Designing a minibinder against ribosomal protein uS11

An aspartate sits at the end of an exposed strand on the bacterial small ribosomal subunit protein uS11, beside a greasy patch bordered by a charged helix. Our 71-residue minibinder lays its first helix over that patch and pairs its first strand with the target's. Every structure and binding effect here comes from computation, and none from measurement.

The target sequence: MSSGVLNIQATFNNTIVTLADKDGNVIASSSSGSMGFKGTKKGTPFAASKVGDFIGEKAQAMGIKEVEAVIRGVGPGRESALRSFMGKGIEITAILDTTPVPHNGPKPKKRRRV

The starting binder: SEMTRRLVELYIRLLPRAQREAEKYGADPADLVVRIEMEGMGFRVEFEGVSEEIKRILKRLAKRVLKELNQ

Predicted starting complex, target first:
Amino acid sequence: MSSGVLNIQATFNNTIVTLADKDGNVIASSSSGSMGFKGTKKGTPFAASKVGDFIGEKAQAMGIKEVEAVIRGVGPGRESALRSFMGKGIEITAILDTTPVPHNGPKPKKRRRV
Amino acid sequence: SEMTRRLVELYIRLLPRAQREAEKYGADPADLVVRIEMEGMGFRVEFEGVSEEIKRILKRLAKRVLKELNQ
Repeated sequence: MSSGVLNIQATFNNTIVTLADKDGNVIASSSSGSMGFKGTKKGTPFAASKVGDFIGEKAQAMGIKEVEAVIRGVGPGRESALRSFMGKGIEITAILDTTPVPHNGPKPKKRRRV
Repeated sequence: SEMTRRLVELYIRLLPRAQREAEKYGADPADLVVRIEMEGMGFRVEFEGVSEEIKRILKRLAKRVLKELNQ
């Protein structure tokens, strides 16, 4: 099978890109930190582009022709990782953005009655 | 491919605008889910995590962004 799932998690402090097969088995994973970037530089578009390039090369080597992308986070590396990955010639057929921010954090519950 | 490039560009342009619109109309942008899929020669855009009224507003926005991409 020549299709997979590309997960991109982009925060201000890091960009993590994971390639998996349809069953959820990880084929390759990398991050700005594992590529050698430190501190806030891990969250930069440049660091993210390097991660995207790396995972894209792994996808090519594994014969993956198309992916669906699942993207989380609001960090600036989101776009760069995606663009670098697609630059390796792998088709992206769908994008799902599920930016999970705790919306039920410290806010009090709505009162029903007094 | 050309379709992949257009899909990615649509996502990049649409997401921040959709988050701002959802917030403008009282939704929490963290609840917004955006799905973009290739459908024939075009794209299908769906929104979840917001009210039906806000979904209609966001679908109009998506159509505007698609028109921008097709120029």

All edits are on the binder. Each mutant is built from and compared with the parent sequence, the best design so far.

1. Binder S1 hydrogen-bonds to target E91, while R35 and E37 rest on target L96 and A94. Binder Y11 lies against the target's I71, R78, L82 and I95 and hydrogen-bonds to that aspartate, D97. If S1D, Y11I, R35Y and E37M were made, would binding suffer? Yes, predicted binding suffers badly, and no reliable bound arrangement emerges. Isoleucine lacks tyrosine's reach and hydroxyl, a plausible cause, but the edits cannot be separated.

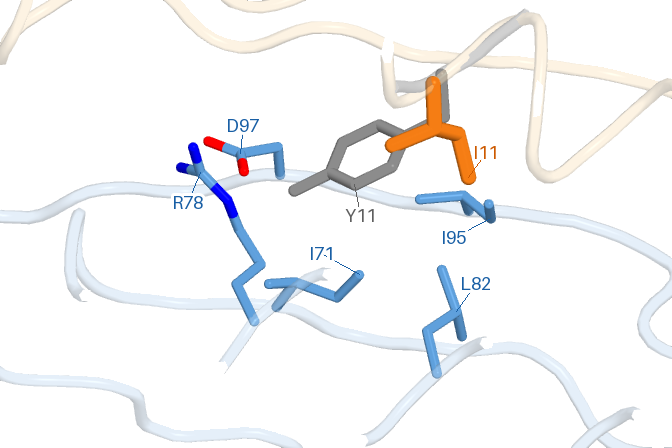
Y11I laid onto the earlier pose near target I71, R78, L82, I95 and D97, with the old side chain gray, the new one orange and target residues blue. Each close-up shows one of several predicted models, with close polar atoms joined by dashes; some don't hold up in repeat predictions, and the text doesn't count them.

2. Binder L7 nestles against the target from I92 through I95, and Y11 spans the patch to target D97. What happens to binding with L7I and Y11R? Predicted binding decreases. I7 loses target T93. R11 forms salt bridges with target E79 and D97, but leaves L82 and approaches the positive R78. Charge pairing seems a poor exchange for aromatic packing, though L7I may share the blame.

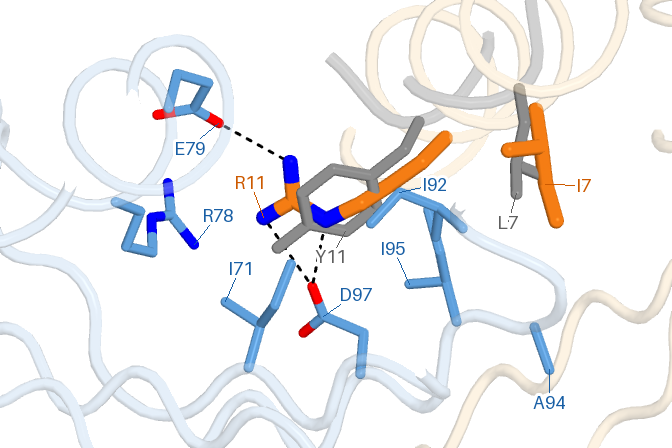
Y11R and L7I with target I71, R78, E79, I92, A94, I95 and D97.

3. Binder Q19 grazes target T99, and R35 leans on target L96. Is the Q19K, R35Y mutant predicted to be worse at binding than the parent sequence? No, it is predicted to be better, and both edits are carried forward. K19 still only grazes T99, whereas Y35 covers target A94 as well as L96. A flat ring on those nonpolar side chains is the likelier explanation, although neither edit is tested alone.

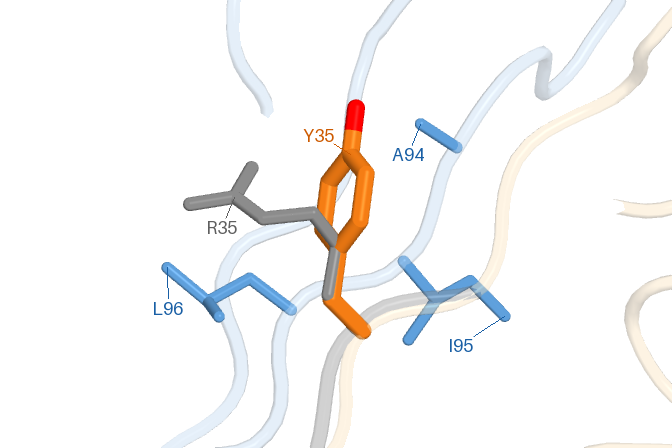
R35Y beside target A94, I95 and L96.

4. Binder E9 forms a salt bridge with target R83, and E37 touches target A94. In the binder's loop, A30 brushes target T99 and D31 has no lasting partner. Is weaker binding expected from E9N, A30I, D31V and E37M? Yes, far weaker binding is predicted, with no trustworthy placement on the target. Removing the charge that pairs with R83 may hurt, as may bulky branched residues in the loop.

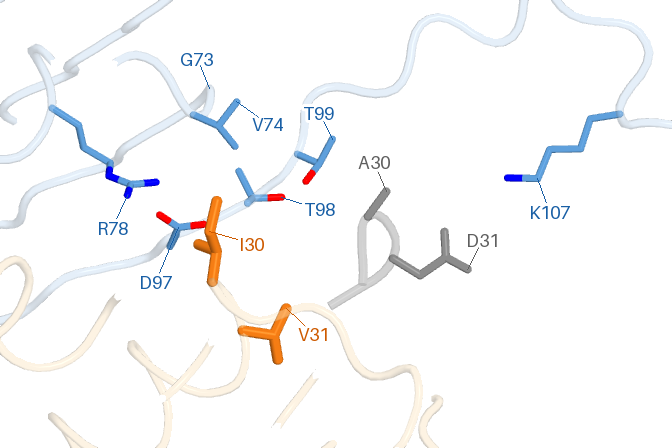
A30I and D31V laid onto the earlier pose near target R78, D97, T98 and T99.

5. Binder V33 touches target T98, and M38 touches target E91 and T93, bonding backbone to backbone with the latter. Binder L66 and N70 lie off the interface. Would V33I, M38I, L66I and N70D compromise the binder's hold? Unlikely; the modelled hold tightens, and all four edits join the parent sequence. I33 keeps T98 and I38 keeps T93, while I38 lets go of E91 and Y11 of R78. The contacts do not explain the gain, though isoleucine's liking for strands may help.

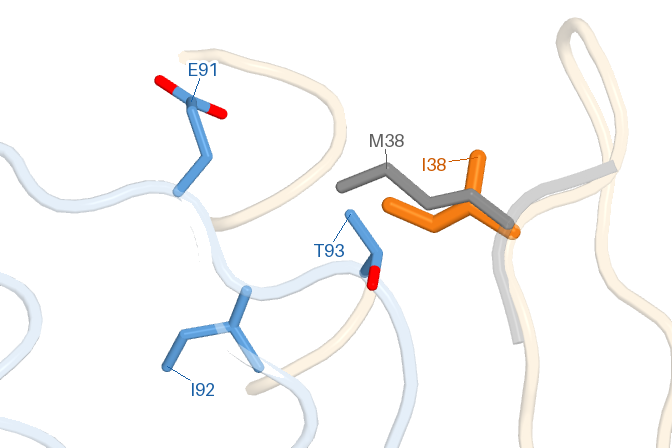
M38I beside target E91, I92 and T93.

6. Binder R5 skims target M86, I12 lies against target E79 and R83, K19 has no steady partner, and V34 pairs its backbone with target D97. Would R5E, I12R, K19H and V34N be expected to mature affinity? No, they erode predicted affinity. E5 gains a salt bridge to R83, but R12 brings positive charge near that same arginine, and Y11 slips off target L82. H19 grazes target T99. N34 keeps the backbone bond, though asparagine generally suits strands less well. Repulsion and poorer packing may outweigh the new bridge.

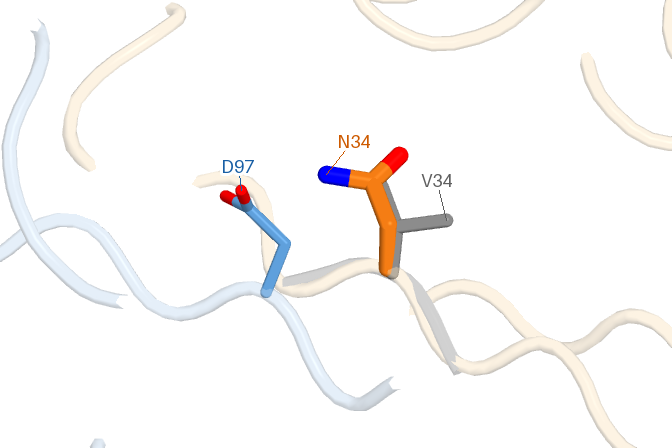
V34N beside target D97, with the old binder laid onto the new pose.

7. Binder E48, on the second strand, and K67, on the second helix, make no lasting contact with the target. If E48D and K67R were made, would binding suffer? No, it is predicted to hold steady, and the parent sequence stays. Both replacements keep their charge and remain off the interface, presumably leaving the target little to notice.

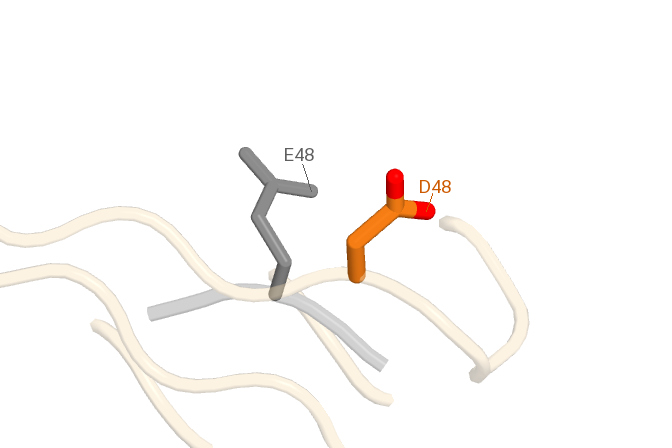
E48D, with no target residue close enough to draw.

8. Binder L7 fits against target I92 through I95, and A30 brushes target T99. What happens to binding with L7K and A30G? Predicted binding falls sharply. K7 hydrogen-bonds to the backbone of target I92 and T93, while binder I38 loses both its backbone bond and its packing with T93. G30 only skims target T99 through V101. Lysine appears to compete with the strand pairing, and glycine may also loosen the loop.

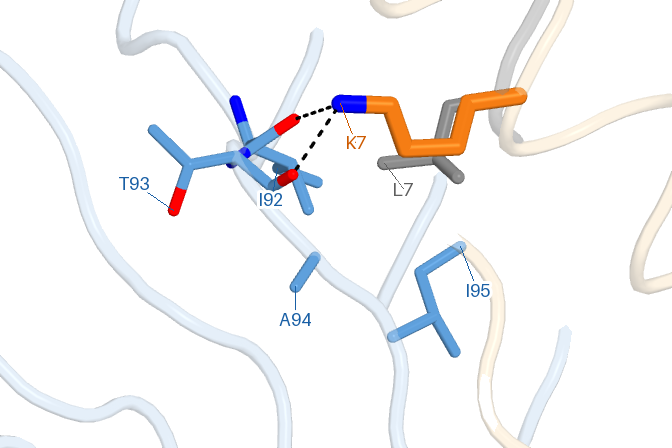
L7K against target I92, T93, A94 and I95.

9. Binder S1 hydrogen-bonds to target E91, V8 sits on target L82 and M86, I12 meets target E79 and R83, and D31 grazes target T99. Is the S1L, V8M, I12H, D31N mutant expected to be worse at binding? Yes, it is predicted to be worse. M8 reaches R83, H12 hydrogen-bonds to E79, and N31 changes little. But the hydrogen bonds from binder positions 1 and 4 to E91 vanish, as do the E9 bridge and Y11's contact with target L82. Larger side chains may be unseating the helix.

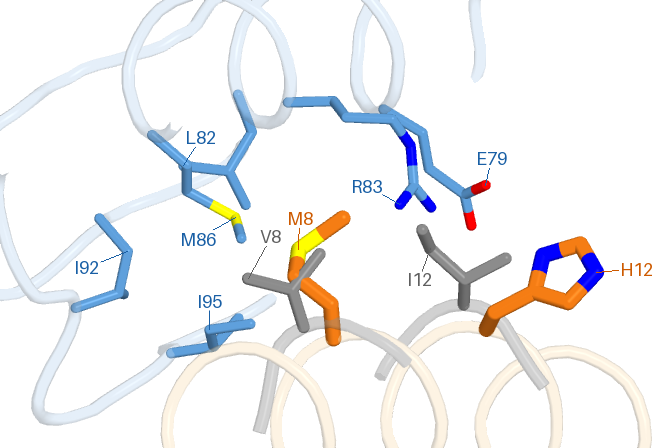
V8M and I12H near target E79, L82, R83 and M86.

10. Binder Y11 fills the patch beside target D97, Y35 covers target A94 and L96, I36 pairs its backbone with target I95, and K19 is free. Is weaker binding expected from Y11K, K19A, Y35R and I36F? Yes, much weaker binding is predicted. K11, like arginine earlier, bridges to target E79 and D97 but approaches R78 and abandons L82. R35 hardly reaches the target, A19 stays clear, and F36 adds packing on I95. Giving up both tyrosines is a plausible cause.

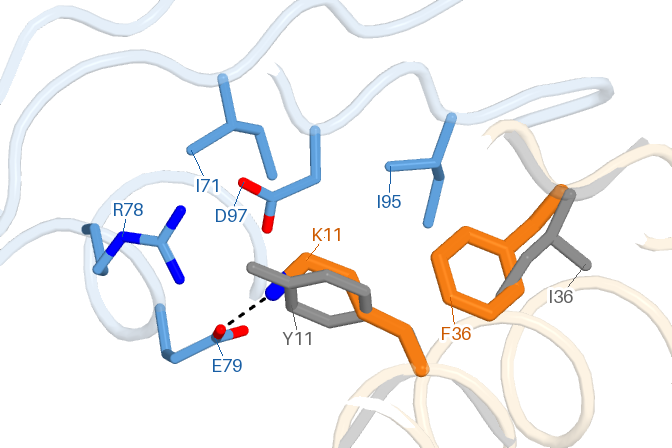
Y11K and I36F near target I71, R78, E79, I95 and D97, with the old binder laid onto the new pose.

11. Binder S1 bonds to target E91, R5 skims target M86, L7 lines the target strand, and V8 rests on target L82 and M86. Would S1Y, R5K, L7Q and V8I compromise the hold? Yes, severely, according to the prediction. Y1 trades E91 for M86, which K5 also touches, and I8 adds target R83. Q7 bonds to the backbone of target T93, whose packing with binder I38 disappears. Once again, a polar residue at position 7 may be disturbing the neighboring strand.

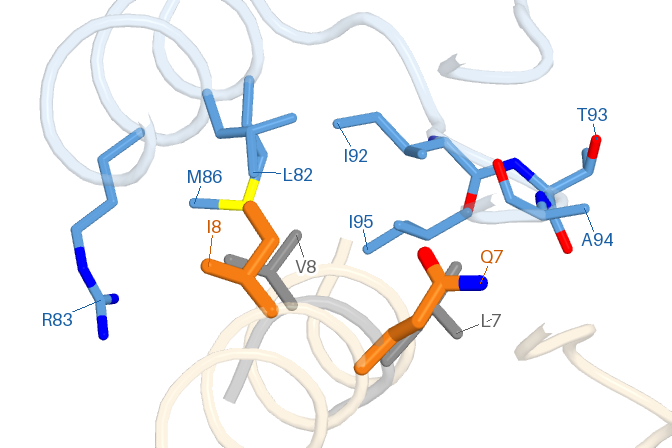
V8I and L7Q near target L82, R83, M86 and I92 through I95.

12. Binder E2, at the start of the first helix, and K67 have no steady target partners. Would E2Y and K67R be expected to mature affinity? No, predicted affinity stays flat, and neither is kept. Neither new side chain engages the target, which suggests that an aromatic ring offers little without a surface to lie on.

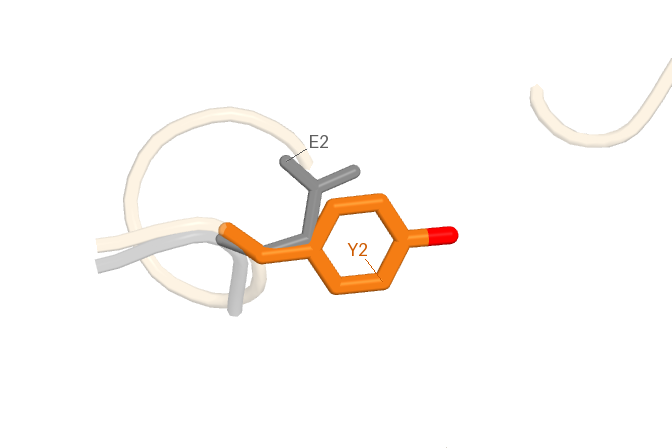
E2Y, with no target residue within drawing range.

13. Binder R5 skims target M86, E9 bridges to target R83, and L15 and E37 touch target D97 and A94. If R5H, E9I, L15K and E37D were made, would binding suffer? Yes, predicted binding suffers. H5 and D37 behave much as their predecessors do, but I9 loses R83. K15 gains a bridge to D97 while nearing target R78. That neighboring arginine may cancel the reward for pairing with the aspartate, leaving the lost bridge unpaid.

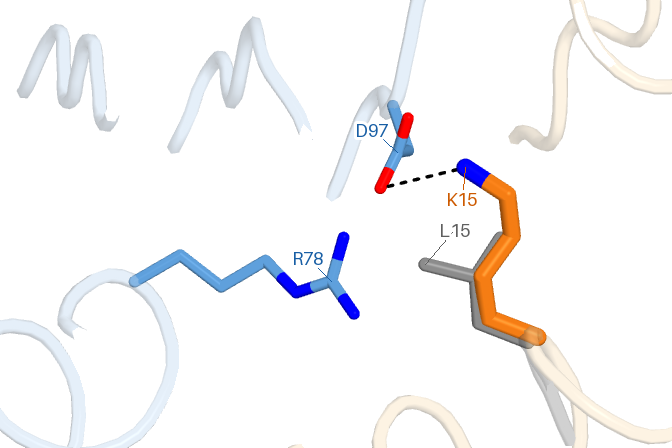
L15K with target R78 and D97.

14. Binder L7 lines target I92 through I95, V8 covers target L82 and M86, L15 touches target D97, and Y35 covers target A94 and L96. What happens to binding with L7M, V8A, L15I and Y35R? Predicted binding decreases. M7 and I15 keep their partners, but A8 no longer reaches L82 and R35 only skims the target. Binder E37 and I38 lose packing too. Thinner nonpolar coverage probably outweighs a new bridge from binder K19 to D97.

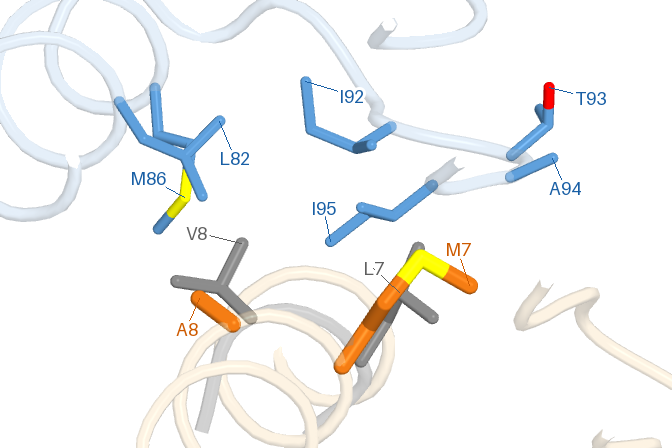
L7M and V8A near target L82, M86 and I92 through I95.

15. Binder V34 pairs its backbone with target D97, and E37 rests on target A94. Is the V34L, E37R mutant expected to be worse at binding? No, the two designs are predicted to be comparable, so the parent sequence stands. Both contacts survive. Leucine offers the same backbone, and arginine's stalk can apparently lie on A94 as glutamate's does, despite the reversed charge.

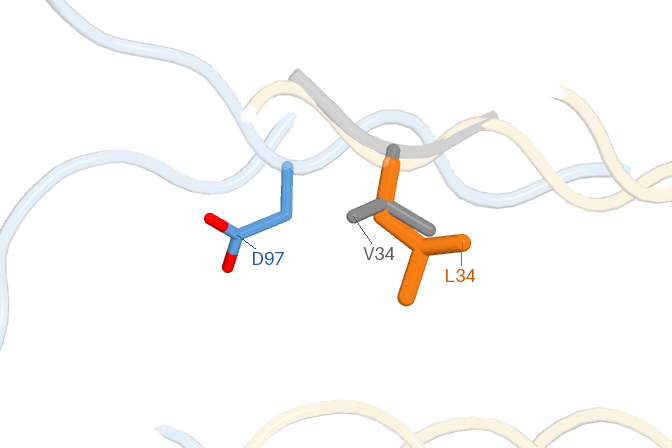
V34L beside target D97.

16. Binder L15 touches target D97, and E37 touches target A94. Is weaker binding expected from L15I and E37L? Yes, far weaker binding is predicted, and the binder finds no dependable pose. L15I appears in mutant 14 with the complex intact, whereas every mutant with methionine or leucine at position 37 lacks a reliable pose. That casts suspicion on a nonpolar residue there, though the contacts cannot say why.

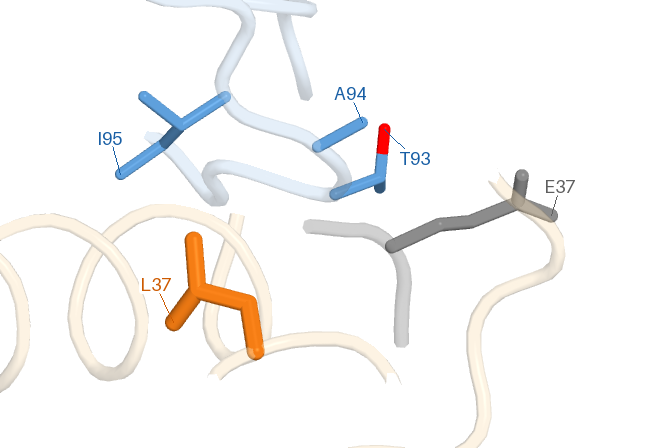
E37L laid onto the earlier pose near target T93, A94 and I95.

17. Binder S1 hydrogen-bonds to target E91, and Y11 to target D97. Would S1N and Y11F compromise the hold? Yes, the modelled hold weakens. F11 retains the packing on target I71, L82, I95 and D97 but has no hydroxyl to offer. N1 only brushes E91, and binder T4 loses its hydrogen bond there too. These polar anchors seem to matter, though their separate shares are unknown.

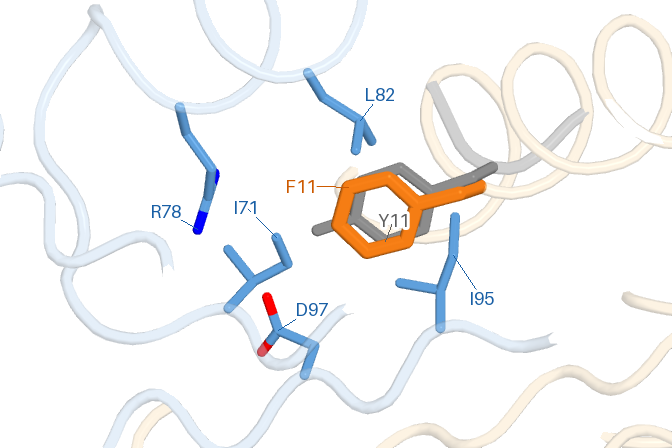
Y11F among target I71, R78, L82, I95 and D97.

The best design overall is mutant 5, which carries Q19K, V33I, R35Y, M38I, L66I and N70D. It is predicted to bind better than the start, with a confidently modelled interface.

The final binder: SEMTRRLVELYIRLLPRAKREAEKYGADPADLIVYIEIEGMGFRVEFEGVSEEIKRILKRLAKRVIKELDQ

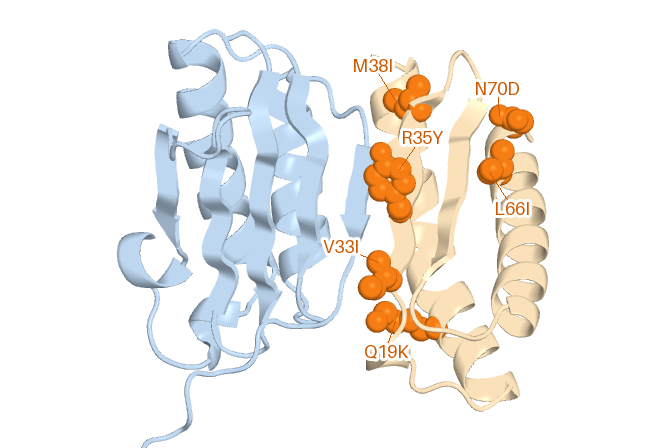
The whole final complex, with the target pale blue, the binder pale orange and side chains that differ from the start as orange spheres.

So what does this target want? The predictions favor a strand whose positions 34, 36 and 38 pair through the backbone with target D97, I95 and T93. Along it they favor tyrosine at 35 over target A94 and L96, isoleucine at 33 and 38, and a long charged side chain at 37.

On the binder's helix, they favor leucine at 7 against the target strand, valine at 8 on target L82 and M86, isoleucine at 12 and leucine at 15. Tyrosine at 11 supplies both a ring for the patch and a hydroxyl for target D97. At the rim, S1 and T4 hydrogen-bond to target E91, and E9 pairs with target R83.

The predictions discourage polar residues at 7, nonpolar ones at 37, and positive charges at 11, 12 or 15, close to the target's arginines. Because the edits always come in groups, each of these preferences remains an inference.